Designing a minibinder against a bacterial SGNH hydrolase-type esterase domain-containing protein

Target sequence: MQQITLIGDSIRRGYENFVHDLLAGRVGMVNPEVNGGTSANVLAHLDPWVMAIRPDIVQVNCGLHDISKPFGEDVAAVPLEDYAKNVRSILTRLKTETDAIVIWAATTPVNQAWHNENKSFDRFEKDVVAYNEVASGIARELDIPINDLFAVVSEAGRDTLLVDDGVHFTPAGYELLGRAVATYLESVLDRL

Starting binder: MDKEKQKEFGRKLLKIGMKLRGMDPEEMLKQFKKEAEELIKEFGDDVDSDKYFKEDEDDIWELF

Backbone model:
Amino acid sequence: MQQITLIGDSIRRGYENFVHDLLAGRVGMVNPEVNGGTSANVLAHLDPWVMAIRPDIVQVNCGLHDISKPFGEDVAAVPLEDYAKNVRSILTRLKTETDAIVIWAATTPVNQAWHNENKSFDRFEKDVVAYNEVASGIARELDIPINDLFAVVSEAGRDTLLVDDGVHFTPAGYELLGRAVATYLESVLDRL
Amino acid sequence: MDKEKQKEFGRKLLKIGMKLRGMDPEEMLKQFKKEAEELIKEFGDDVDSDKYFKEDEDDIWELF
């Protein structure tokens, strides 16, 4: 039975049970029981979260914590250049230090106006796009397939799927994401 | 609630988290809660701290 690991923040934690249920009986799943945090945090935890688990497939995302900006300030928690270095290190280590098939999942979009009203800091949609462009470029350079969850949400109607905080999803939104991830993983499993 | 103080409170909360990044997650959570509690006392009734901070949260990254 193939073993899958999903790495990600609260969005991954929100959709992971839909993925588990959709693939029930076909795969084992071992994910971190915690939020992945920033790209720096994911990089720092690759050993316990992936290397020690030895999955056959790993899907990884980070970015939403990286783009966090204090109100009125234009300095992200992990600036774009540092995010790029971290993502390159994450993907290079996964590709070279494991036998797993590595999948990069794009960061889901935000509603920045709702976020500003309801959260203690800002996330801007332009930063989600910019960080996704950098991460996708690195993934392509390393011949790592991309599960474009940004497009999945955007094409289905971002604002119909987000809750009032502008970043998390309704149950329908998490089900949509879970189906997209499960479908992507099934396509990978069918080639094994 | 004072809107300018609410924004200042939010700004200071995120900066605590940014300062603590790179720590072990469990230690980061403990330290963040200590500093956030001091910040809550400083701002008092001028802010709605529960809007931004849930004192019973077990995962530091769920607080950002």

All structures and outcomes here came from computed predictions of the interface, not from measurements of binding.

Trial 1. G10N and D59L together made predicted binding weaker, so the starting design remained the current lead. Binder G10, in helix 1, had only grazed target S120, while binder D59, in helix 3, had formed a salt bridge with target R13 and a hydrogen bond to the backbone of target N35. A leucine side chain can do neither, but the variant could not be placed reliably, and either substitution may have been responsible.

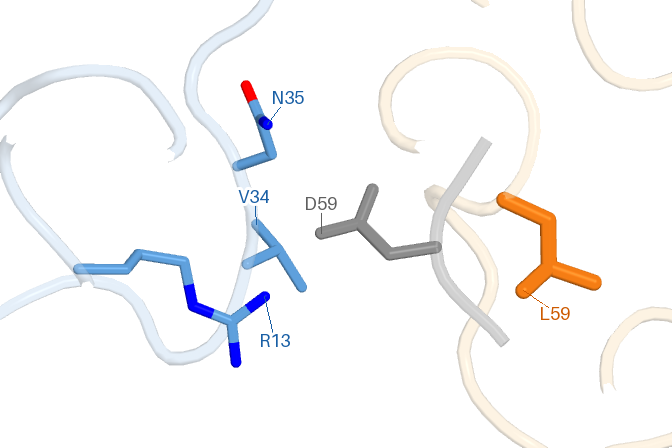
D59L near target R13, V34 and N35, with the old side chain in gray, the new one in orange and target residues in blue. Only one of the repeated predictions is pictured each time, with dashes for its possible hydrogen bonds; the text follows the consensus of the predictions, so the two can differ.

Trial 2. K51N was predicted to be very harmful and was dropped. From its loop, binder K51 had hydrogen-bonded to the backbone of target E117 and rested against target N118. The variant had no dependable pose to inspect, but asparagine, shorter and uncharged, probably could not reach that part of the target as lysine did.

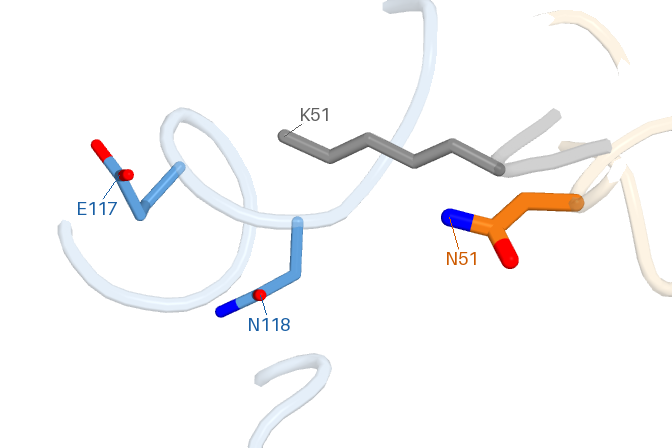
K51N beside target E117 and N118, with the variant laid onto the earlier design's pose.

Trial 3. With W61E, predicted binding was much stronger, and the variant became the current lead. The helix 3 tryptophan had lain across target N35, G37, T38, N41 and H65, whereas glutamate only brushed target R13, N35 and H65. Meanwhile, binder D59 and E62 switched their salt bridges from target R13 to target K119, and binder R11 picked up target P70. Removing the bulky ring may have let the acidic segment settle more favorably, a reminder that a residue with extensive contacts can still be worth replacing.

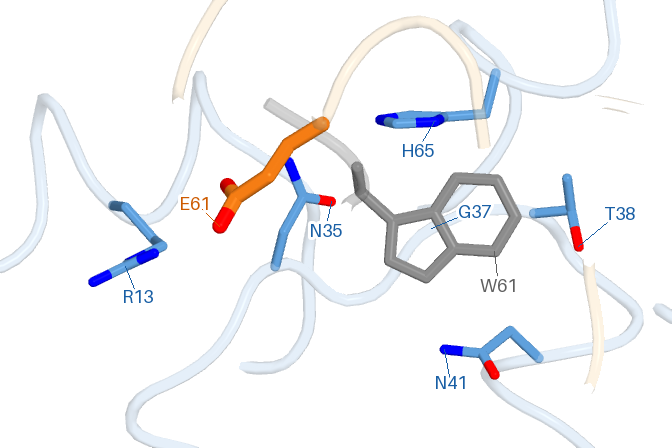
W61E with target R13, N35, G37, T38, N41 and H65.

Trial 4. L14V was far inferior by the score and was not kept. Binder L14, in helix 1, had nestled against target S68, K69, P70 and F121. Valine reached only target S120 and F121, and binder R11 and M18 lost their packing against target P70 and A77, respectively. The shorter, beta-branched side chain seemed to leave this site underfilled.

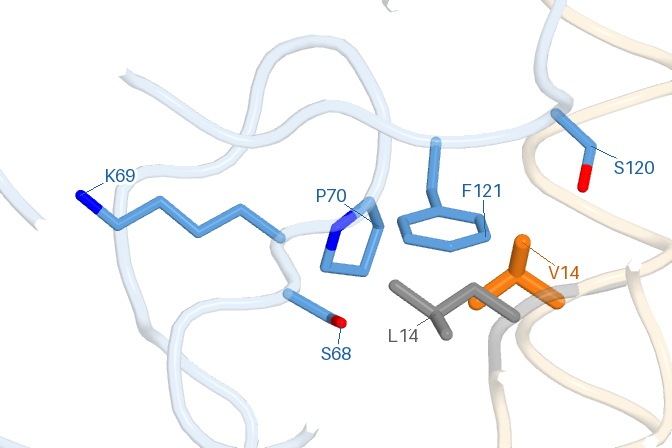
L14V among target S68, K69, P70, S120 and F121.

Trial 5. K15L made predicted binding much weaker, and the current lead stood. Binder K15, also in helix 1, had leaned on target P70 and formed a salt bridge with target E73. Leucine offers hydrocarbon for packing but no charge, so the missing salt bridge was a plausible cause, although the variant's placement was too uncertain to confirm it.

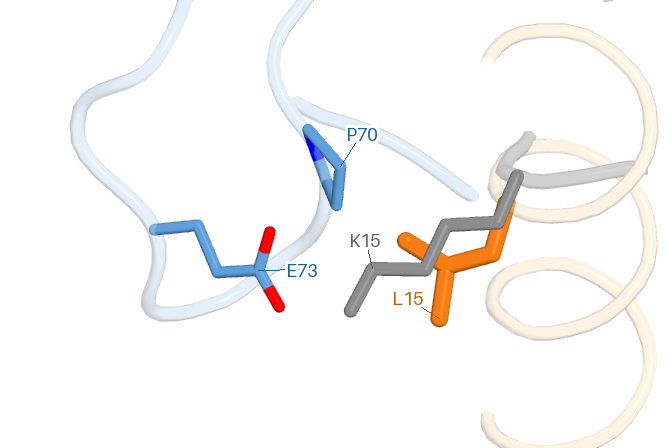
K15L next to target P70 and E73.

Trial 6. L14W was predicted to be helpful and was carried forward. Tryptophan retained leucine's contacts with target S68, K69, P70 and F121, extended to target A77 and added a hydrogen bond to target S68. Elsewhere, binder K15 and M18 came off target P70, while the backbones of binder E62 and L63 gained hydrogen bonds to target K119 and S120. Taken with the valine result, this suggested a site that rewards a large side chain spanning both target loops.

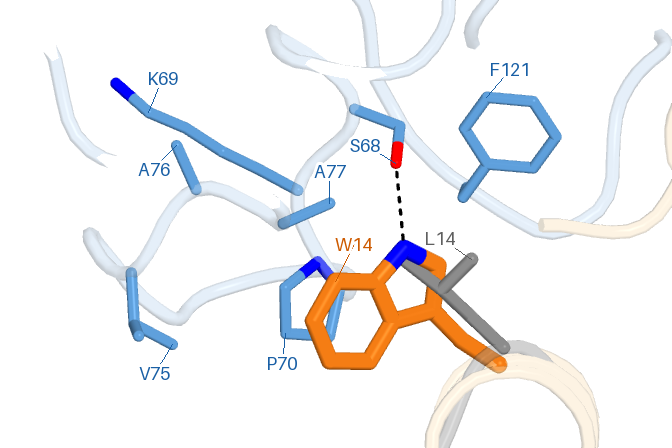
L14W with target S68, K69, P70, A77 and F121 among its neighbors.

Trial 7. L63F was superior by the score and became part of the current lead. In helix 3, binder L63 had contributed a backbone hydrogen bond to target S120; phenylalanine instead sat against target F121. Binder D59 regained a salt bridge with target K119, lost in the previous trial, and binder E61 formed one with target R13. Contact between the aromatic rings may have supplied the gain, possibly aided by those charge pairs.

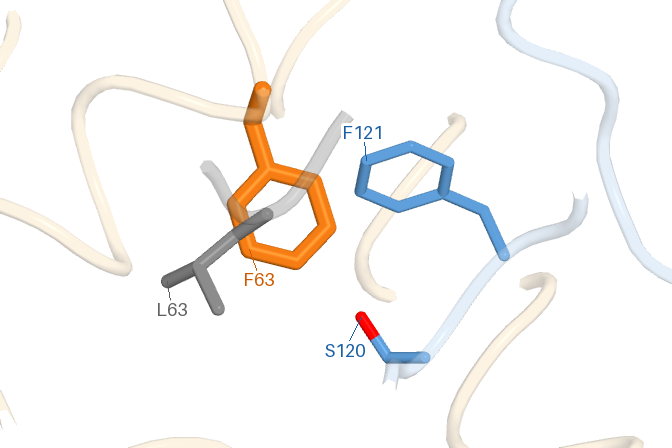
L63F near target S120 and F121, with the old binder laid onto the new pose.

Trial 8. Y52L left predicted binding about the same, so tyrosine stayed. Binder Y52, a loop residue, had lain against target K119 and S120, while leucine found no lasting partner. Binder K51 also lost its hydrogen bond to target E117, and binder F63 gained contact with target S120. Either the lost contacts mattered little or the new one compensated.

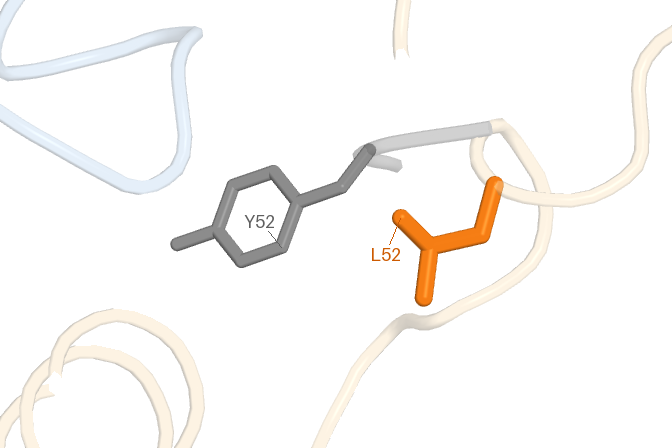
Y52L with the old binder laid onto the new pose and no target residue close enough to draw.

Trial 9. P25R and F53Y jointly made predicted binding stronger, and both entered the current lead. In helix 2, binder R25 reached target V34, where proline had made no persistent contact. Binder loop position 53 had no regular target partner with either ring. Binder Y52 and F63 added contacts with target F71 and S120, respectively, though binder D59 lost its salt bridge. Arginine's reach was the more visible explanation, but neither substitution was tested alone.

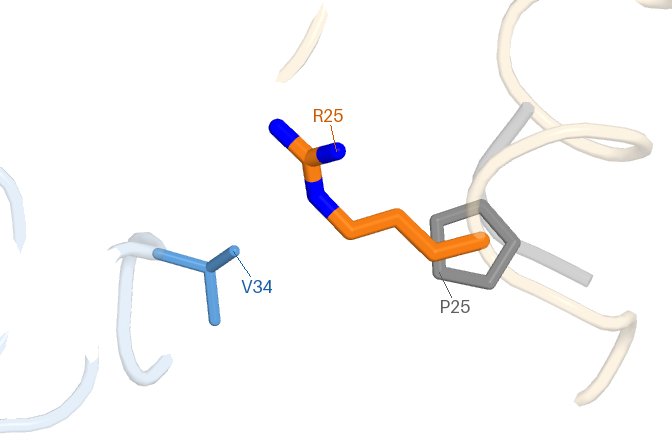
P25R beside target V34.

Trial 10. G17A was predicted to be harmless but no real help, and it was not adopted. Neither residue at this helix 1 position engaged the target consistently. Binder W14 gained contact with target A76, and binder E62 traded packing against target F121 for a hydrogen bond to target S10. Alanine generally suits a helix better than glycine, but no benefit showed here.

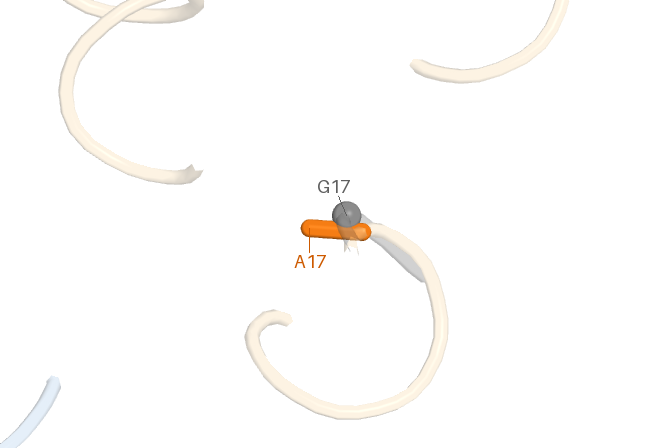
G17A on the binder, with no target residue near enough to show.

Trial 11. Q6M was about level with the current lead by the score and was left out. Both glutamine and methionine at this helix 1 position lacked a stable target contact, which probably explained why exchanging a polar side chain for a hydrophobic one did so little.

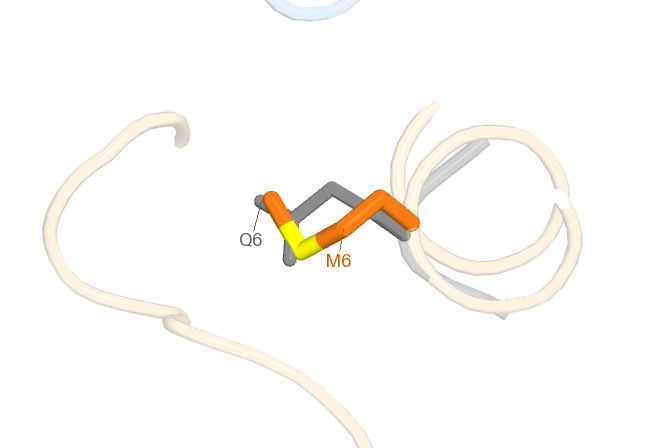
Q6M on the binder, with no target residue within drawing range.

Trial 12. Y52T made no appreciable difference to predicted binding, and the current lead was retained. Threonine gave up tyrosine's contact with target F71, kept target K119 and S120, and added target N118. It also hydrogen-bonded to target S120 through both its side chain and its backbone, while binder K51 lost its hydrogen bond to target E117. New polar contacts often just replace bonds to water, and, as with leucine, this position appeared tolerant.

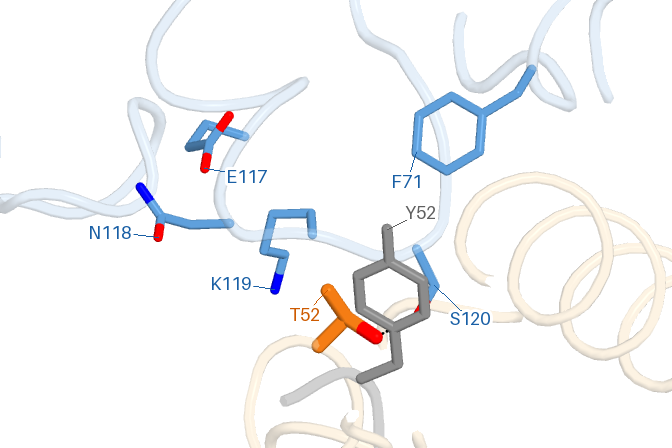
Y52T with target F71, E117, N118, K119 and S120.

Trial 13. The pair K7Q and F63L was predicted to be harmful and was discarded. In helix 1, binder Q7 still touched target F71 but lacked lysine's hydrogen bond to target N116. Binder L63 held on to target F121 but not S120, and binder R25 slipped off target V34. Leucine had already been inferior to phenylalanine in trial 7, so the reversal likely contributed, leaving the effect of K7Q unresolved.

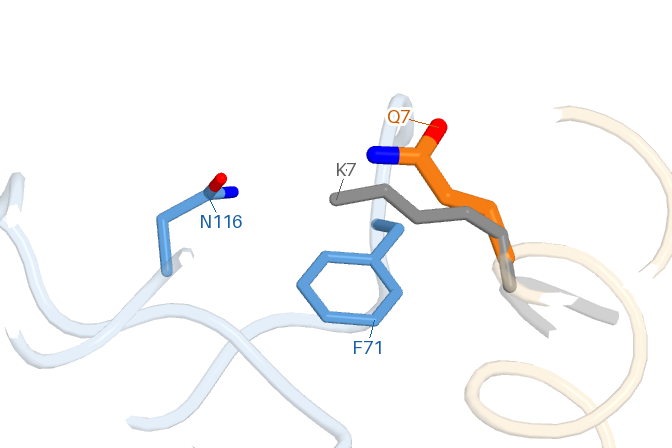
K7Q near target F71 and N116.

Trial 14. M18F, Y52W, E62F and F64H gave a variant that was inferior by the score, and none was kept. Binder E62 had formed salt bridges with target K119 and R123 and a hydrogen bond to target H168; in a shifted pose, phenylalanine lay against target N35 and H65 instead. Binder F18 preserved contact with target A77, binder W52 added target N118, and the terminal binder H64 hydrogen-bonded through its backbone to target T38 and N41. These additions may not have repaid the loss of glutamate's polar network, but the individual effects could not be separated.

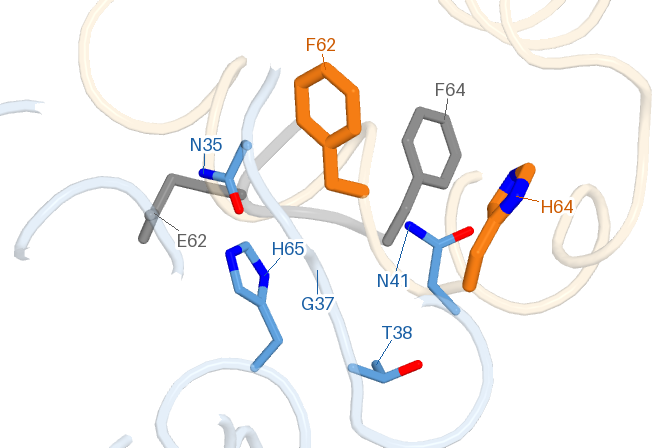
E62F and F64H near target N35, T38, N41 and H65, with the old binder laid onto the new pose.

Trial 15. With M1V, M18R, R21S and L29F, predicted binding was stronger, and all four joined the current lead. Binder R18 sat against target A77 as methionine had. In the binder's loop, S21 dropped arginine's glancing contacts with target T38, H65, A77 and V78. Binder positions 1 and 29, at the N-terminus and in helix 2, had no sustained target contact before or after. Binder W14 gained target A76, but that had also happened without benefit in trial 10, so the contacts did not explain the improvement.

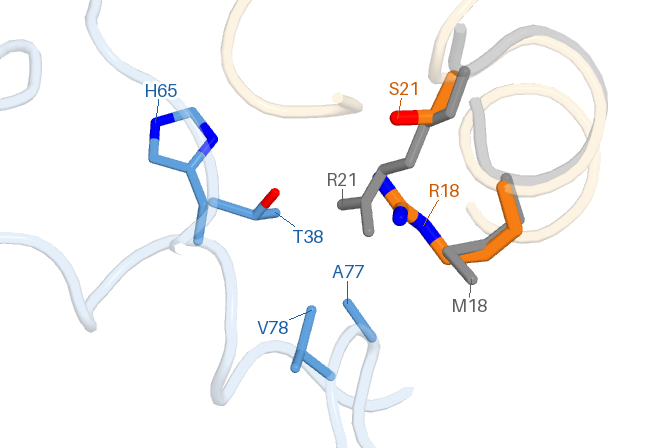
M18R and R21S with target T38, H65, A77 and V78.

Trial 16. E62Q was predicted to be essentially neutral, so glutamate remained. Glutamine stayed against target F121 and replaced the salt bridges to target K119 and R123 with a hydrogen bond to K119. A polar side chain of similar shape apparently sufficed, even without the charge.

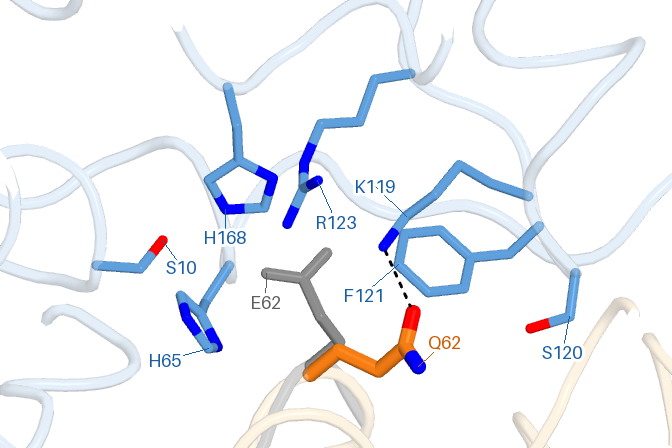
E62Q among target residues including K119, F121, R123 and H168.

Trial 17. Combining G10Y, W14I, K51S and E61H made predicted binding much weaker, and the current lead was unchanged. No trustworthy pose emerged, leaving only the old contacts to interpret. Binder W14 had spanned target S68 to P70, A76, A77 and F121, and binder K51 had held target E117 by a salt bridge and a hydrogen bond. Binder G10 had skimmed target S120, and binder E61 had rested on target N35. Shortening binder residues 14 and 51 echoed trials 4 and 2 and plausibly hurt, though the other substitutions could have too.

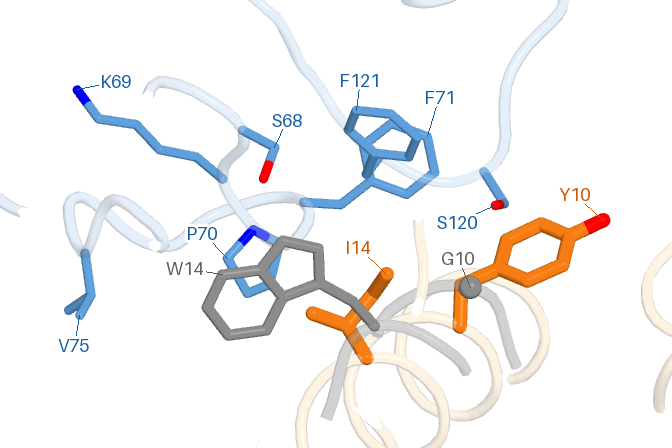
W14I and G10Y near target S68, K69, P70, F71, S120 and F121.

The best design overall came from trial 15 and carried M1V, L14W, M18R, R21S, P25R, L29F, F53Y, W61E and L63F. Its predicted binding was much stronger than the starting design's, and its interface was modelled with confidence.

Final binder: VDKEKQKEFGRKLWKIGRKLSGMDREEMFKQFKKEAEELIKEFGDDVDSDKYYKEDEDDIEEFF

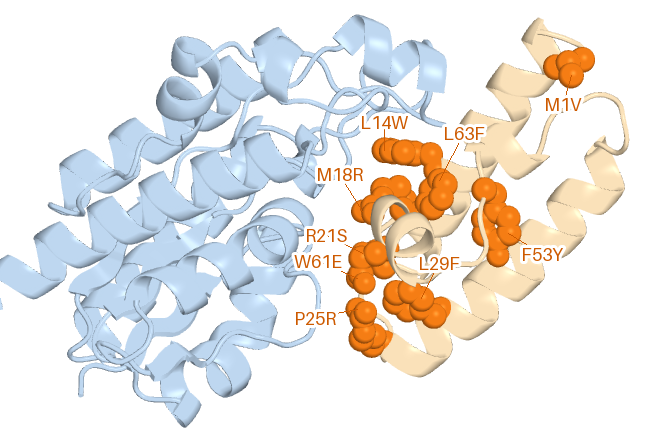
The whole final complex, with the target in pale blue, the binder in pale orange and side chains that differ from the start as orange spheres.

The predictions favored a binder that gripped two stretches of the target, S68 to A77 and E117 to R123. Binder position 14 bridged them and did best with a large aromatic side chain, tryptophan beating leucine and valine falling far behind. Long, positively charged side chains were favored at binder positions 15 and 51, opposite target E73 and E117, and phenylalanine at binder position 63, against target F121. Binder K7, R11, R18 and R25 supplied surrounding contacts with target F71, P70, A77 and V34, although none was tested in isolation.

At binder position 61, the predictions strongly preferred glutamate to bulky tryptophan. Binder position 62 accepted glutamate or glutamine facing target K119, and binder position 52 tolerated tyrosine, leucine or threonine. The clearest things to avoid, by these predictions, were a small side chain at binder position 14, trading the lysines at 15 and 51 for shorter neutral residues, and assuming that more aromatic bulk would help everywhere.